Recognition of a GNAT family acetyltransferase by a designed minibinder

A phenylalanine projecting from a β-strand was the most distinctive residue of this site, which also took in a largely nonpolar helix face beside the strand. The target was an acetyltransferase (GNAT) family protein from Bacillota, possibly a single domain of it, and the binder was a miniprotein of 68 residues. All structures and effects on binding described here were predicted by computation, and none is an experimental observation.

Target sequence: MIEIRYVKAEDKEFWYSLDKHLPEREFVNKISNKRGYILLDNNKPIGLLRYNLFWDNTPFCTMLYIDCNYHRKGYGKKLMEMFLIKGI

Starting binder: SLKLPIPPDVLVKTNARKKDRPEIIAAVIRILSDHGFNARAVKNIPADLRDPDGPNRVTLLFIGYRRN

In silico complex, binder last:
């Protein structure tokens, strides 16, 4: 079962296993502003996407990552599409 | 910094292995096109937008303009 949801504080360990350079203040901001997504496969987190608004109103996906064991299954496309539909 | 004559409608930055670069570029451009954007990969990415990567990885940056 594939689920995409907004990132929560409980996702911190998973998030930083992949996105190692995000300042903690920005991780908190992604939670509060709903500008971070987690992709789960059978309740196991396996991917993430985060974005900002550049030049005030331009959506800018700043990170998209899928666990290497789950590549080539269309999961990156699903996250990107969520960003294009909901983040724009 | 990015020097664009027209502000884009969407930007995408991602990180990929160097060997996967052509495939990832094609996939992202296709996804953006299917969602109504004319998109291209940026050749000269400003240093402040690059991820700190290992020798086998690259930062990719895409700009998209909404079609009408």
């Amino acid at each position: 079962m594939i689920e995409i949801r907004y990132v929560k504080a409980e996702d911190k360990e998973f998030w930083y296993s992949l996105d190692k350079h995000l300042p903690e203040r920005e991780f908190v901001n992604k939670i509060s502003n709903k500008r971070g997504y987690i992709l789960l496969d059978n309740n196991k987190p396996i991917g993430l996407l985060r974005y900002n608004l550049f030049w005030d109103n331009t959506p800018f996906c700043t990170m998209l990552y899928i666990d290497c064991n789950y590549h080539r299954k269309g999961y990156g496309k699903k996250l990107m599409e969520m960003f294009l539909i909901k983040g724009i | 910094s990015l020097k664009l004559p027209i502000p884009p409608d969407v930007l995408v930055k991602t990180n990929a292995r160097k060997k996967d670069r052509p495939e990832i570029i094609a996939a992202v451009i296709r996804i953006l096109s299917d969602h109504g954007f004319n998109a291209r990969a940026v050749k000269n990415i400003p240093a402040d937008l690059r991820d700190p990567d290992g020798p086998n990885r690259v930062t990719l940056l895409f700009i998209g303009y909404r079609r009408n």

In the starting model, that phenylalanine, target Phe60, lay against binder Leu11, Lys13, Leu49 and Leu61. The binder's first strand formed backbone hydrogen bonds with target Pro59 and Cys61, while its helix laid Ile31, Leu32 and His35 along the target helix. Each candidate was made from the template, the best design up to that point, and was judged against it.

1. The candidate carrying I31Y, H35G and R66I ranked far worse than the starting design. In the binder helix, Ile31 had rested on target Lys77 and Met80, and His35 had hydrogen-bonded to target Glu81 while touching Leu84. Arg66, in the third strand, had only grazed target Ile88. The new complex could not be modelled reliably. Glycine cannot supply the histidine's side-chain bond and tends to weaken helices, and tyrosine may have been too bulky, but these effects were not separable.

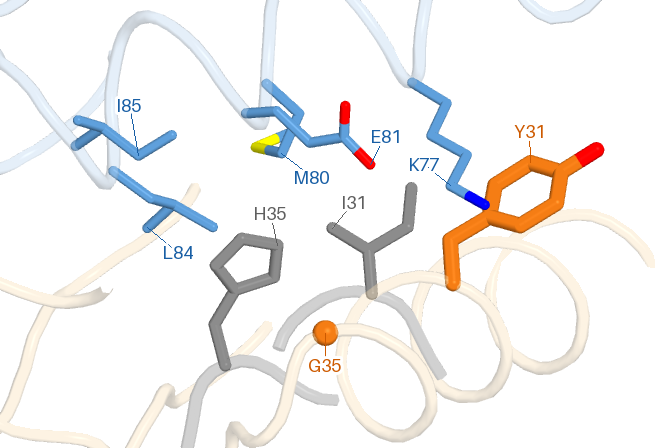
I31Y and H35G are shown with old side chains in gray, new ones in orange, and target Lys77, Met80, Glu81 and Leu84 in blue. The close-ups each come from a single predicted structure, whose polar contacts are dashed; the text follows the consensus of the predictions, so the two can differ.

2. Combining D20E, E23Q and I31Y, all in the binder helix, was predicted to destabilize the complex. Asp20 had made no lasting contact, Glu23 had formed a salt bridge with target Arg72, and Ile31 had met the target helix. Again the binder's placement was uncertain. The tyrosine shared with the first candidate was a reasonable suspect, although it was never tested alone.

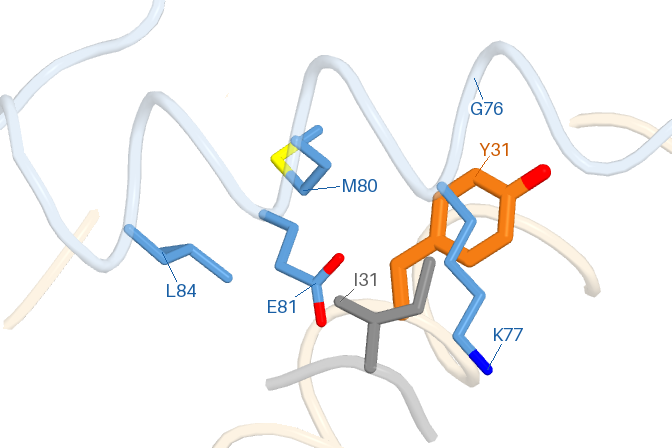
I31Y is shown beside target Lys77, Met80, Glu81 and Leu84.

3. The single helix substitution E23R scored above the template and was carried forward. Glu23 gave up its salt bridge, and the new arginine lay against target Arg72 despite their like charges. Binder Asp20 now formed a salt bridge with Arg72 instead. Arginines can stack when a nearby carboxylate offsets their repulsion, and such an arrangement may explain the gain.

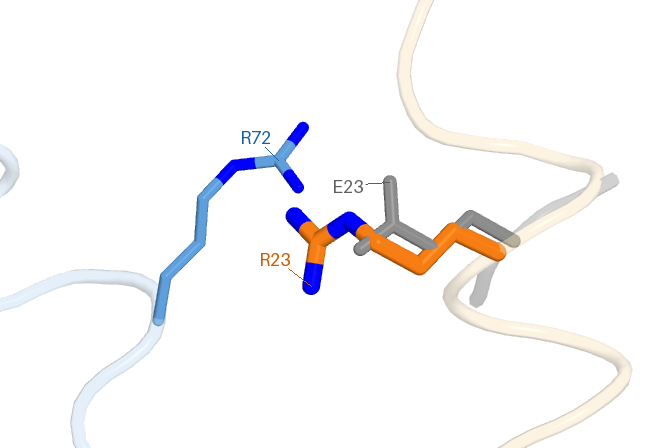
E23R is shown with target Arg72.

4. With P8L, in the loop before the binder's first strand, the modelled interface deteriorated sharply. Pro8 had sat against target Trp55, and its backbone had hydrogen-bonded to target Thr58. No dependable binding geometry emerged for the leucine variant. Proline fits well against aromatic rings and restricts the backbone, so it probably both supplied a contact and positioned the strand that followed.

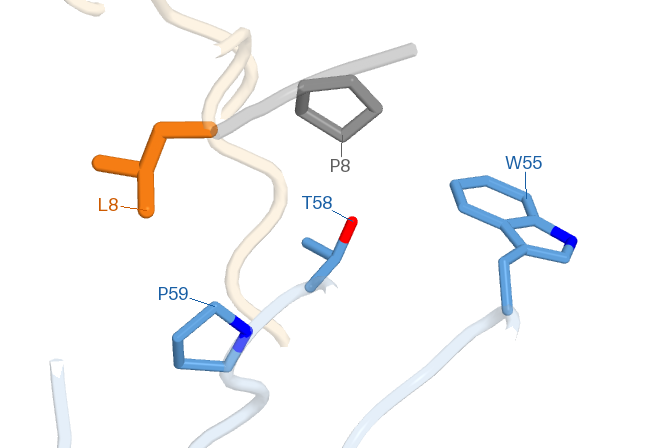
P8L is overlaid on the template's pose, near target Trp55, Thr58 and Pro59.

5. Three phenylalanines in the first strand, V10F, L11F and K13F, gave a candidate far inferior by the score. Position 10 kept target Phe83 and Ile88 and added Pro59 and Leu84. Position 11 still met target Phe54, Thr58 and Phe60, position 13 still met Phe60 and Thr62, and the backbone pairing survived. Binder Phe37 also reached target Leu84. However, binder Thr14 lost its hydrogen bond to the backbone of target Leu64, and the Asp20 salt bridge disappeared. The rings may have crowded the interface enough to shift its neighboring parts.

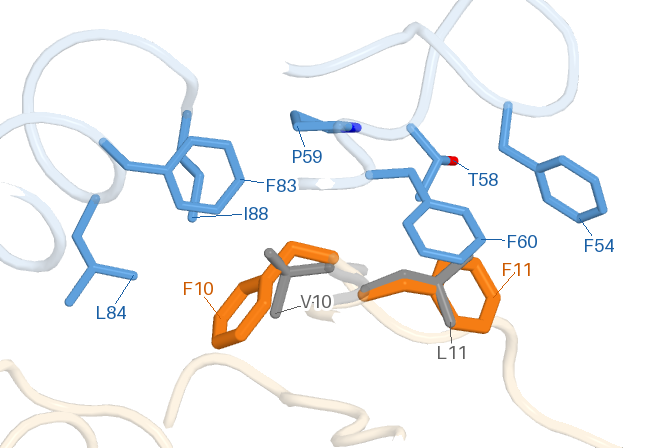
L11F and V10F are shown among target Phe54, Pro59, Phe60, Phe83, Leu84 and Ile88.

6. A candidate with L11I, R23Y, L49Q and R57E ranked worse. Ile11 preserved the strand's contacts, but Tyr23 scarcely reached target Arg72, Gln49 in a loop let go of target Phe60, and Glu57 in the third strand lost a marginal contact with target Tyr65. Binder Pro7 and Arg50 gained contacts with target Trp55 and His21, respectively, and Lys13 hydrogen-bonded to the backbone of target Thr62. These additions apparently did not make up for the poorer packing around Phe60 and Arg72.

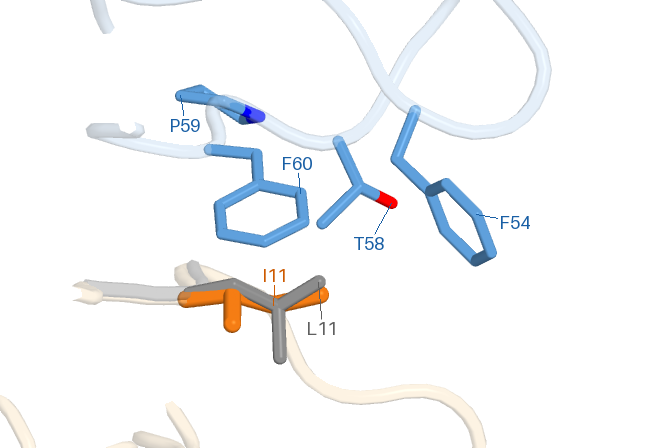
L11I is shown with target Phe54, Thr58, Pro59 and Phe60.

7. Together, T14L, V28T and R40V were predicted to stabilize the complex, and all three entered the template. In the first strand, position 14 exchanged its hydrogen bond to the backbone of target Leu64 for packing against that residue. Positions 28 in the helix and 40 in the second strand had no persistent target contact before or after, and the Asp20 salt bridge was lost. Burial of nonpolar surface between the leucines was the most direct explanation, although effects within the binder could also have contributed.

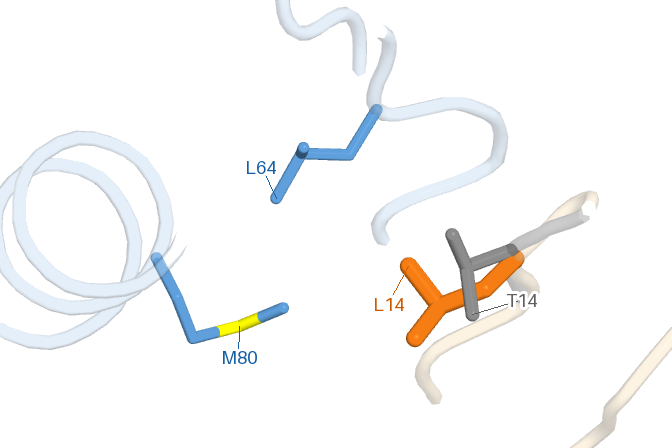
T14L is shown near target Leu64 and Met80.

8. The combination of N15S, D48E and D53P scored far below the template. Asn15, in the first strand, had only brushed target Tyr65, and the loop residues Asp48 and Asp53 had not engaged the target. The variant could not be placed with confidence, and the old contacts did not explain why. Proline may have forced an unsuitable shape on the loop that carried binder Leu49.

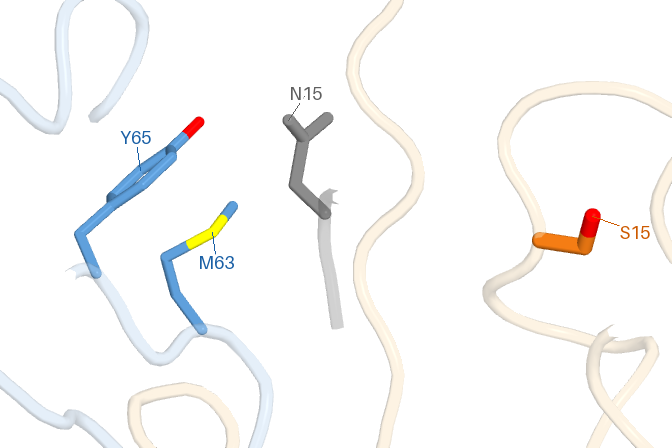
N15S is overlaid on the template's pose, near target Met63 and Tyr65.

9. When N15S and D48E came instead with G54T and I63V, the candidate ranked better and became the template. Ser15 lost the faint contact with target Tyr65, while loop positions 48 and 54 and third-strand position 63 remained without steady partners on the target. The contacts therefore did not account for the gain. The result did show that N15S and D48E could be tolerated, pointing to D53P as the likely problem in the preceding candidate.

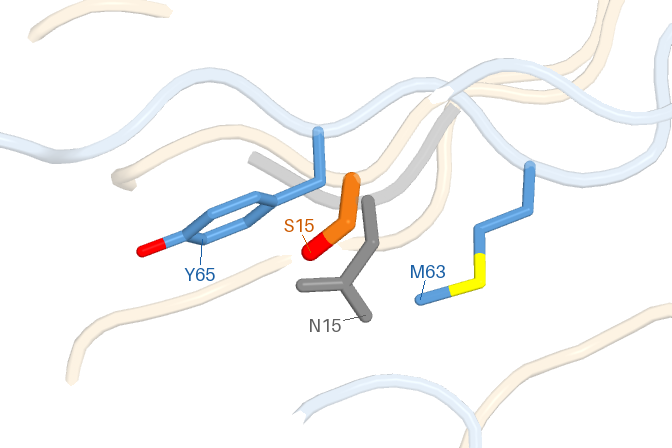
N15S is shown with target Met63 and Tyr65.

10. The substitutions V12L, K13Y, I31L and L49D were predicted to destabilize the complex greatly. Leu12 added target Phe83 to the valine's contacts with Cys61 and Met80, and Leu31 added target Glu81. Binder Leu14 reached target Met80, and the Pro8 backbone bonded to target Thr58. On the other hand, Tyr13 lost target Thr62, and Asp49 lost Phe60. A carboxylate is a poor replacement for leucine beside an aromatic ring, which may have been part of the cost.

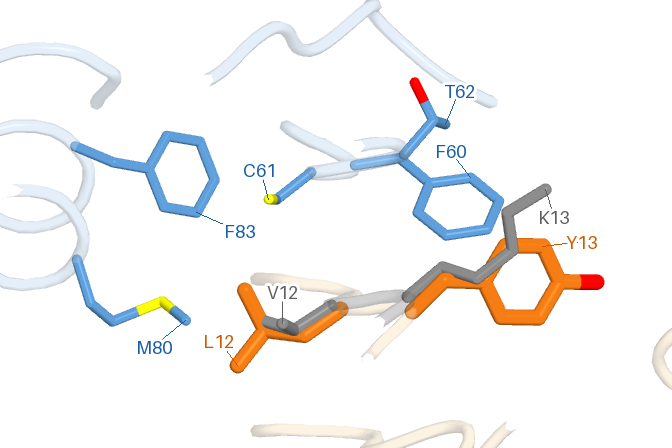
K13Y and V12L are shown with target Phe60, Cys61, Thr62, Met80 and Phe83.

11. On its own, I31T was inferior by the score. Threonine kept the contact with target Met80 but no longer reached Lys77, while binder Val10 picked up target Pro59. The longer, wholly nonpolar isoleucine probably did better because it could span the methionine and the hydrocarbon portion of the lysine.

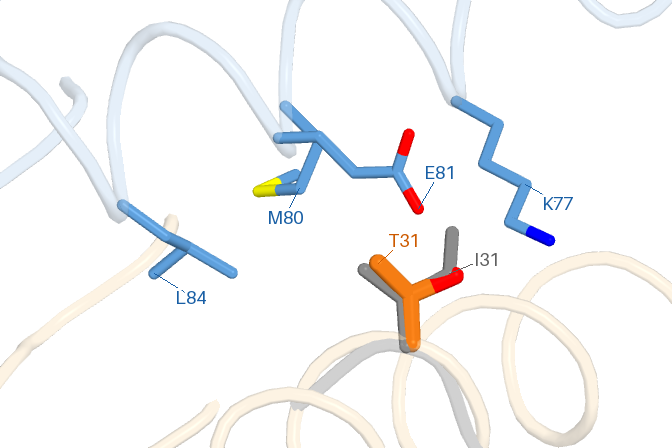
I31T is shown facing target Lys77, Met80, Glu81 and Leu84.

12. With V12F, K13R and I31T, the modelled interface deteriorated severely. Phe12 extended to target Phe83 and Leu84, while binder Val10 lost Phe83 and gained Pro59. Arg13 kept the lysine's contacts and bonded to the backbone of target Thr62, but brought its positive charge close to the target's Arg50. Thr31 again lost target Lys77, and binder Thr28 reached Met80. Because the decline exceeded that of I31T alone, crowding at position 12 or repulsion at position 13 probably added to it.

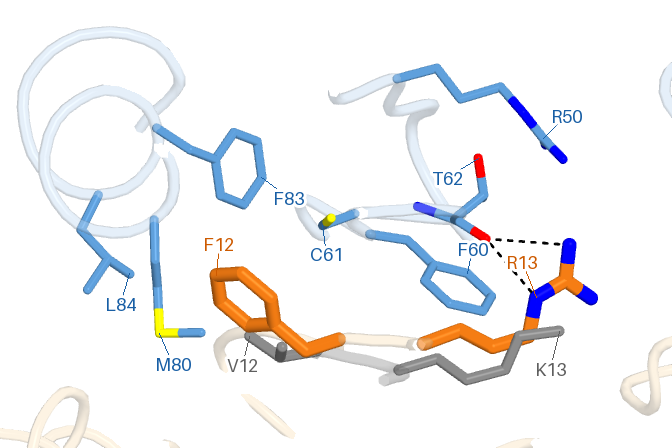
K13R and V12F are shown among target Arg50, Phe60, Thr62, Met80, Phe83 and Leu84.

13. A candidate bearing D9Y, L11R, I31E and L32Y ranked far worse. Asp9, in the first strand, had lightly touched target Thr58 and Pro59. Leu11 had occupied the surface around target Phe54 and Phe60, Ile31 had covered Lys77 and Met80, and Leu32 had met Leu84. The model gave no trustworthy arrangement from which to read new contacts. Putting charges on both nonpolar patches was a plausible cause, since charged groups are costly to remove from water.

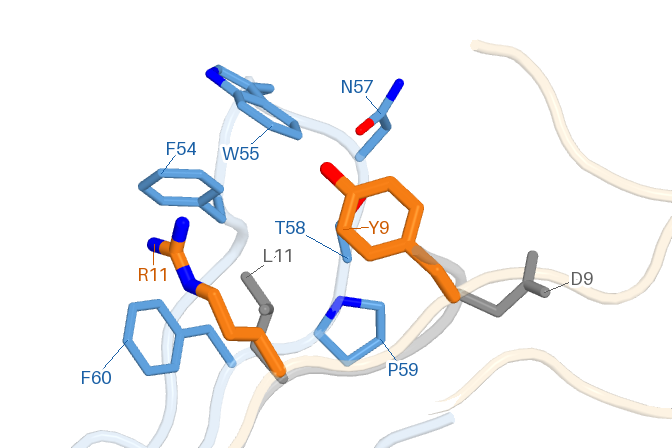
L11R and D9Y are overlaid on the template's pose, near target Phe54, Trp55, Thr58, Pro59 and Phe60.

14. The substitution K3N scored about level with the template and was not retained. Neither lysine nor asparagine at this position in the binder's N-terminal loop held a contact with the target, consistent with the neutral result.

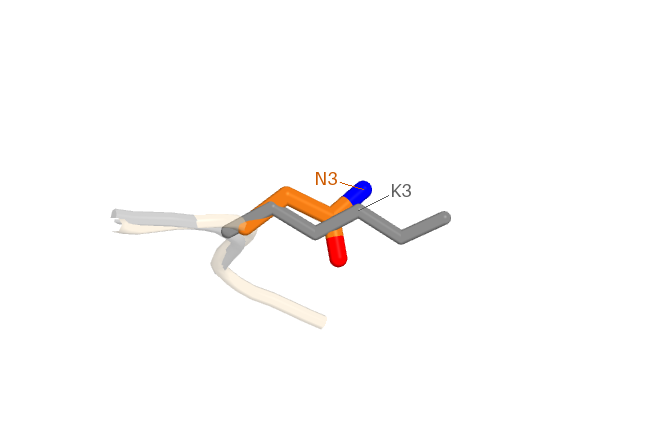
K3N is shown with no target residue near enough to be drawn.

15. The loop substitution L49W scored below the template. Tryptophan maintained the leucine's contact with target Phe60 and also reached Phe54, so no lost contact explained the result. The large, rigid ring may have fitted less comfortably or strained the loop.

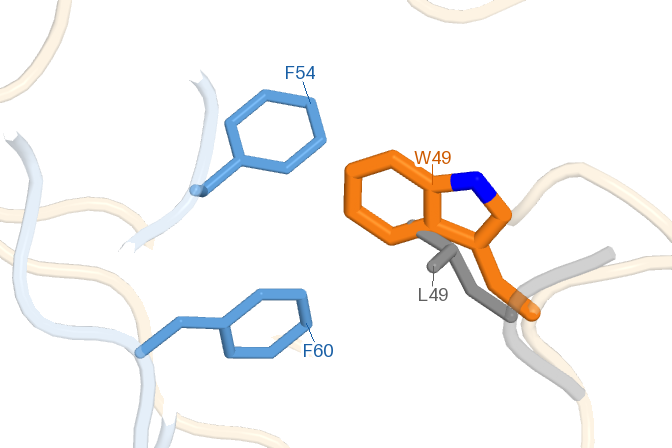
L49W is shown beside target Phe54 and Phe60.

16. Introducing I6E, L14T and I31T was predicted to destabilize the complex. Position 6, in the N-terminal loop, had no regular target partner in either form. Thr14 recovered its hydrogen bond to the backbone of target Leu64 at the expense of the leucine's packing. Thr31 lost target Lys77, and binder Val10 gained Pro59. Since I31T alone had caused a comparable decline, the effect of reverting position 14 remained unresolved.

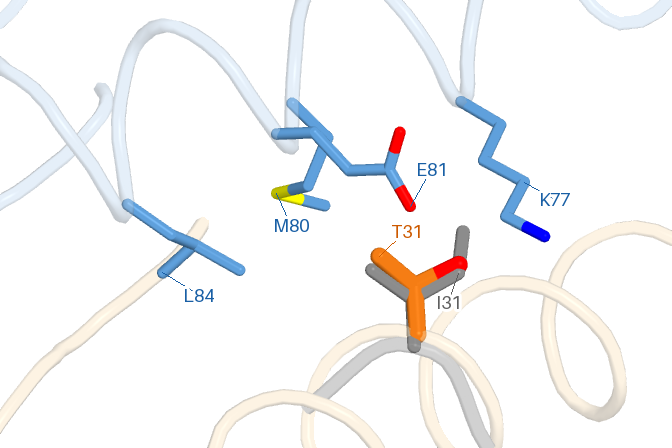
I31T is shown with target Lys77, Met80, Glu81 and Leu84.

17. The candidate with L11V, K13I and I31Q was greatly inferior by the score. Leu11 and Lys13 had paired with the target strand and flanked its Phe60, and Ile31 had lain on the target helix. Where their replacements sat could not be established. Shorter, β-branched side chains may have covered the target strand less well, and glutamine would have brought a polar amide toward Met80.

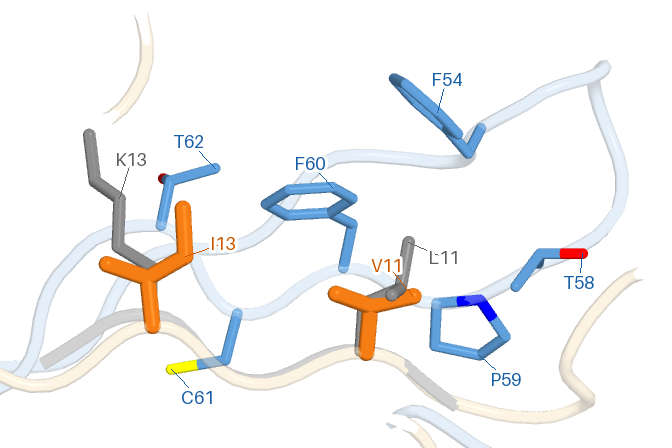
L11V and K13I are shown with target Phe54, Thr58, Pro59, Phe60, Cys61 and Thr62.

18. The set D9A, L11M, K13I and R23K ranked far worse. Ala9 and Met11 reproduced their predecessors' contacts, and the backbone pairing held. Ile13 kept target Phe60 but lost Thr62, while Lys23 stayed near the positive charge of target Arg72 without the arginine's packing. Binder Leu14 gained target Met80, but His35 lost its hydrogen bond to target Glu81. Uncompensated repulsion and these scattered losses may have acted together.

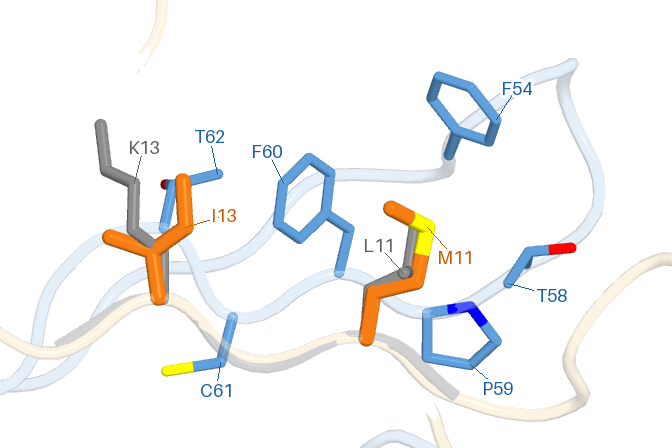
L11M and K13I are shown among target Phe54, Thr58, Pro59, Phe60, Cys61 and Thr62.

The best design overall was candidate 9, which had accumulated T14L, N15S, E23R, V28T, R40V, D48E, G54T and I63V. It ranked far better than the starting binder, and its interface was predicted with confidence.

Final binder: SLKLPIPPDVLVKLSARKKDRPRIIAATIRILSDHGFNAVAVKNIPAELRDPDTPNRVTLLFVGYRRN

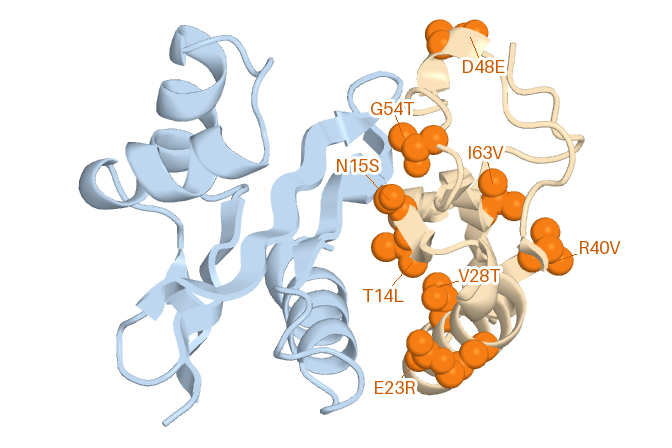
The final complex is shown with the target in pale blue, the binder in pale orange, and side chains that differ from the start as orange spheres.

For this target, the predictions favored a binder strand paired through the backbone at positions 11 and 13 with target Pro59 and Cys61, and preceded by Pro8 against target Trp55. Target Phe60 was best surrounded by binder leucines at 11, 49 and 61 and by the long, flexible Lys13, which also reached target Thr62. The target helix and the chain end beyond it were covered by compact valines at binder positions 10 and 12, nonpolar Ile31, Leu32 and Phe37, and His35 as a hydrogen-bond partner for target Glu81. At the margins, the predictions favored arginine at 23 against target Arg72 and, less certainly, leucine at 14 against target Leu64.

Single substitutions argued against leucine at 8, threonine at 31 and tryptophan at 49. Combined substitutions suggested also avoiding aromatic residues at 10 to 13, charges at 11, 31 or 49, and proline at 53. Larger side chains often added contacts in candidates that ranked worse, so the predictions favored a close fit of moderately sized side chains over extra bulk.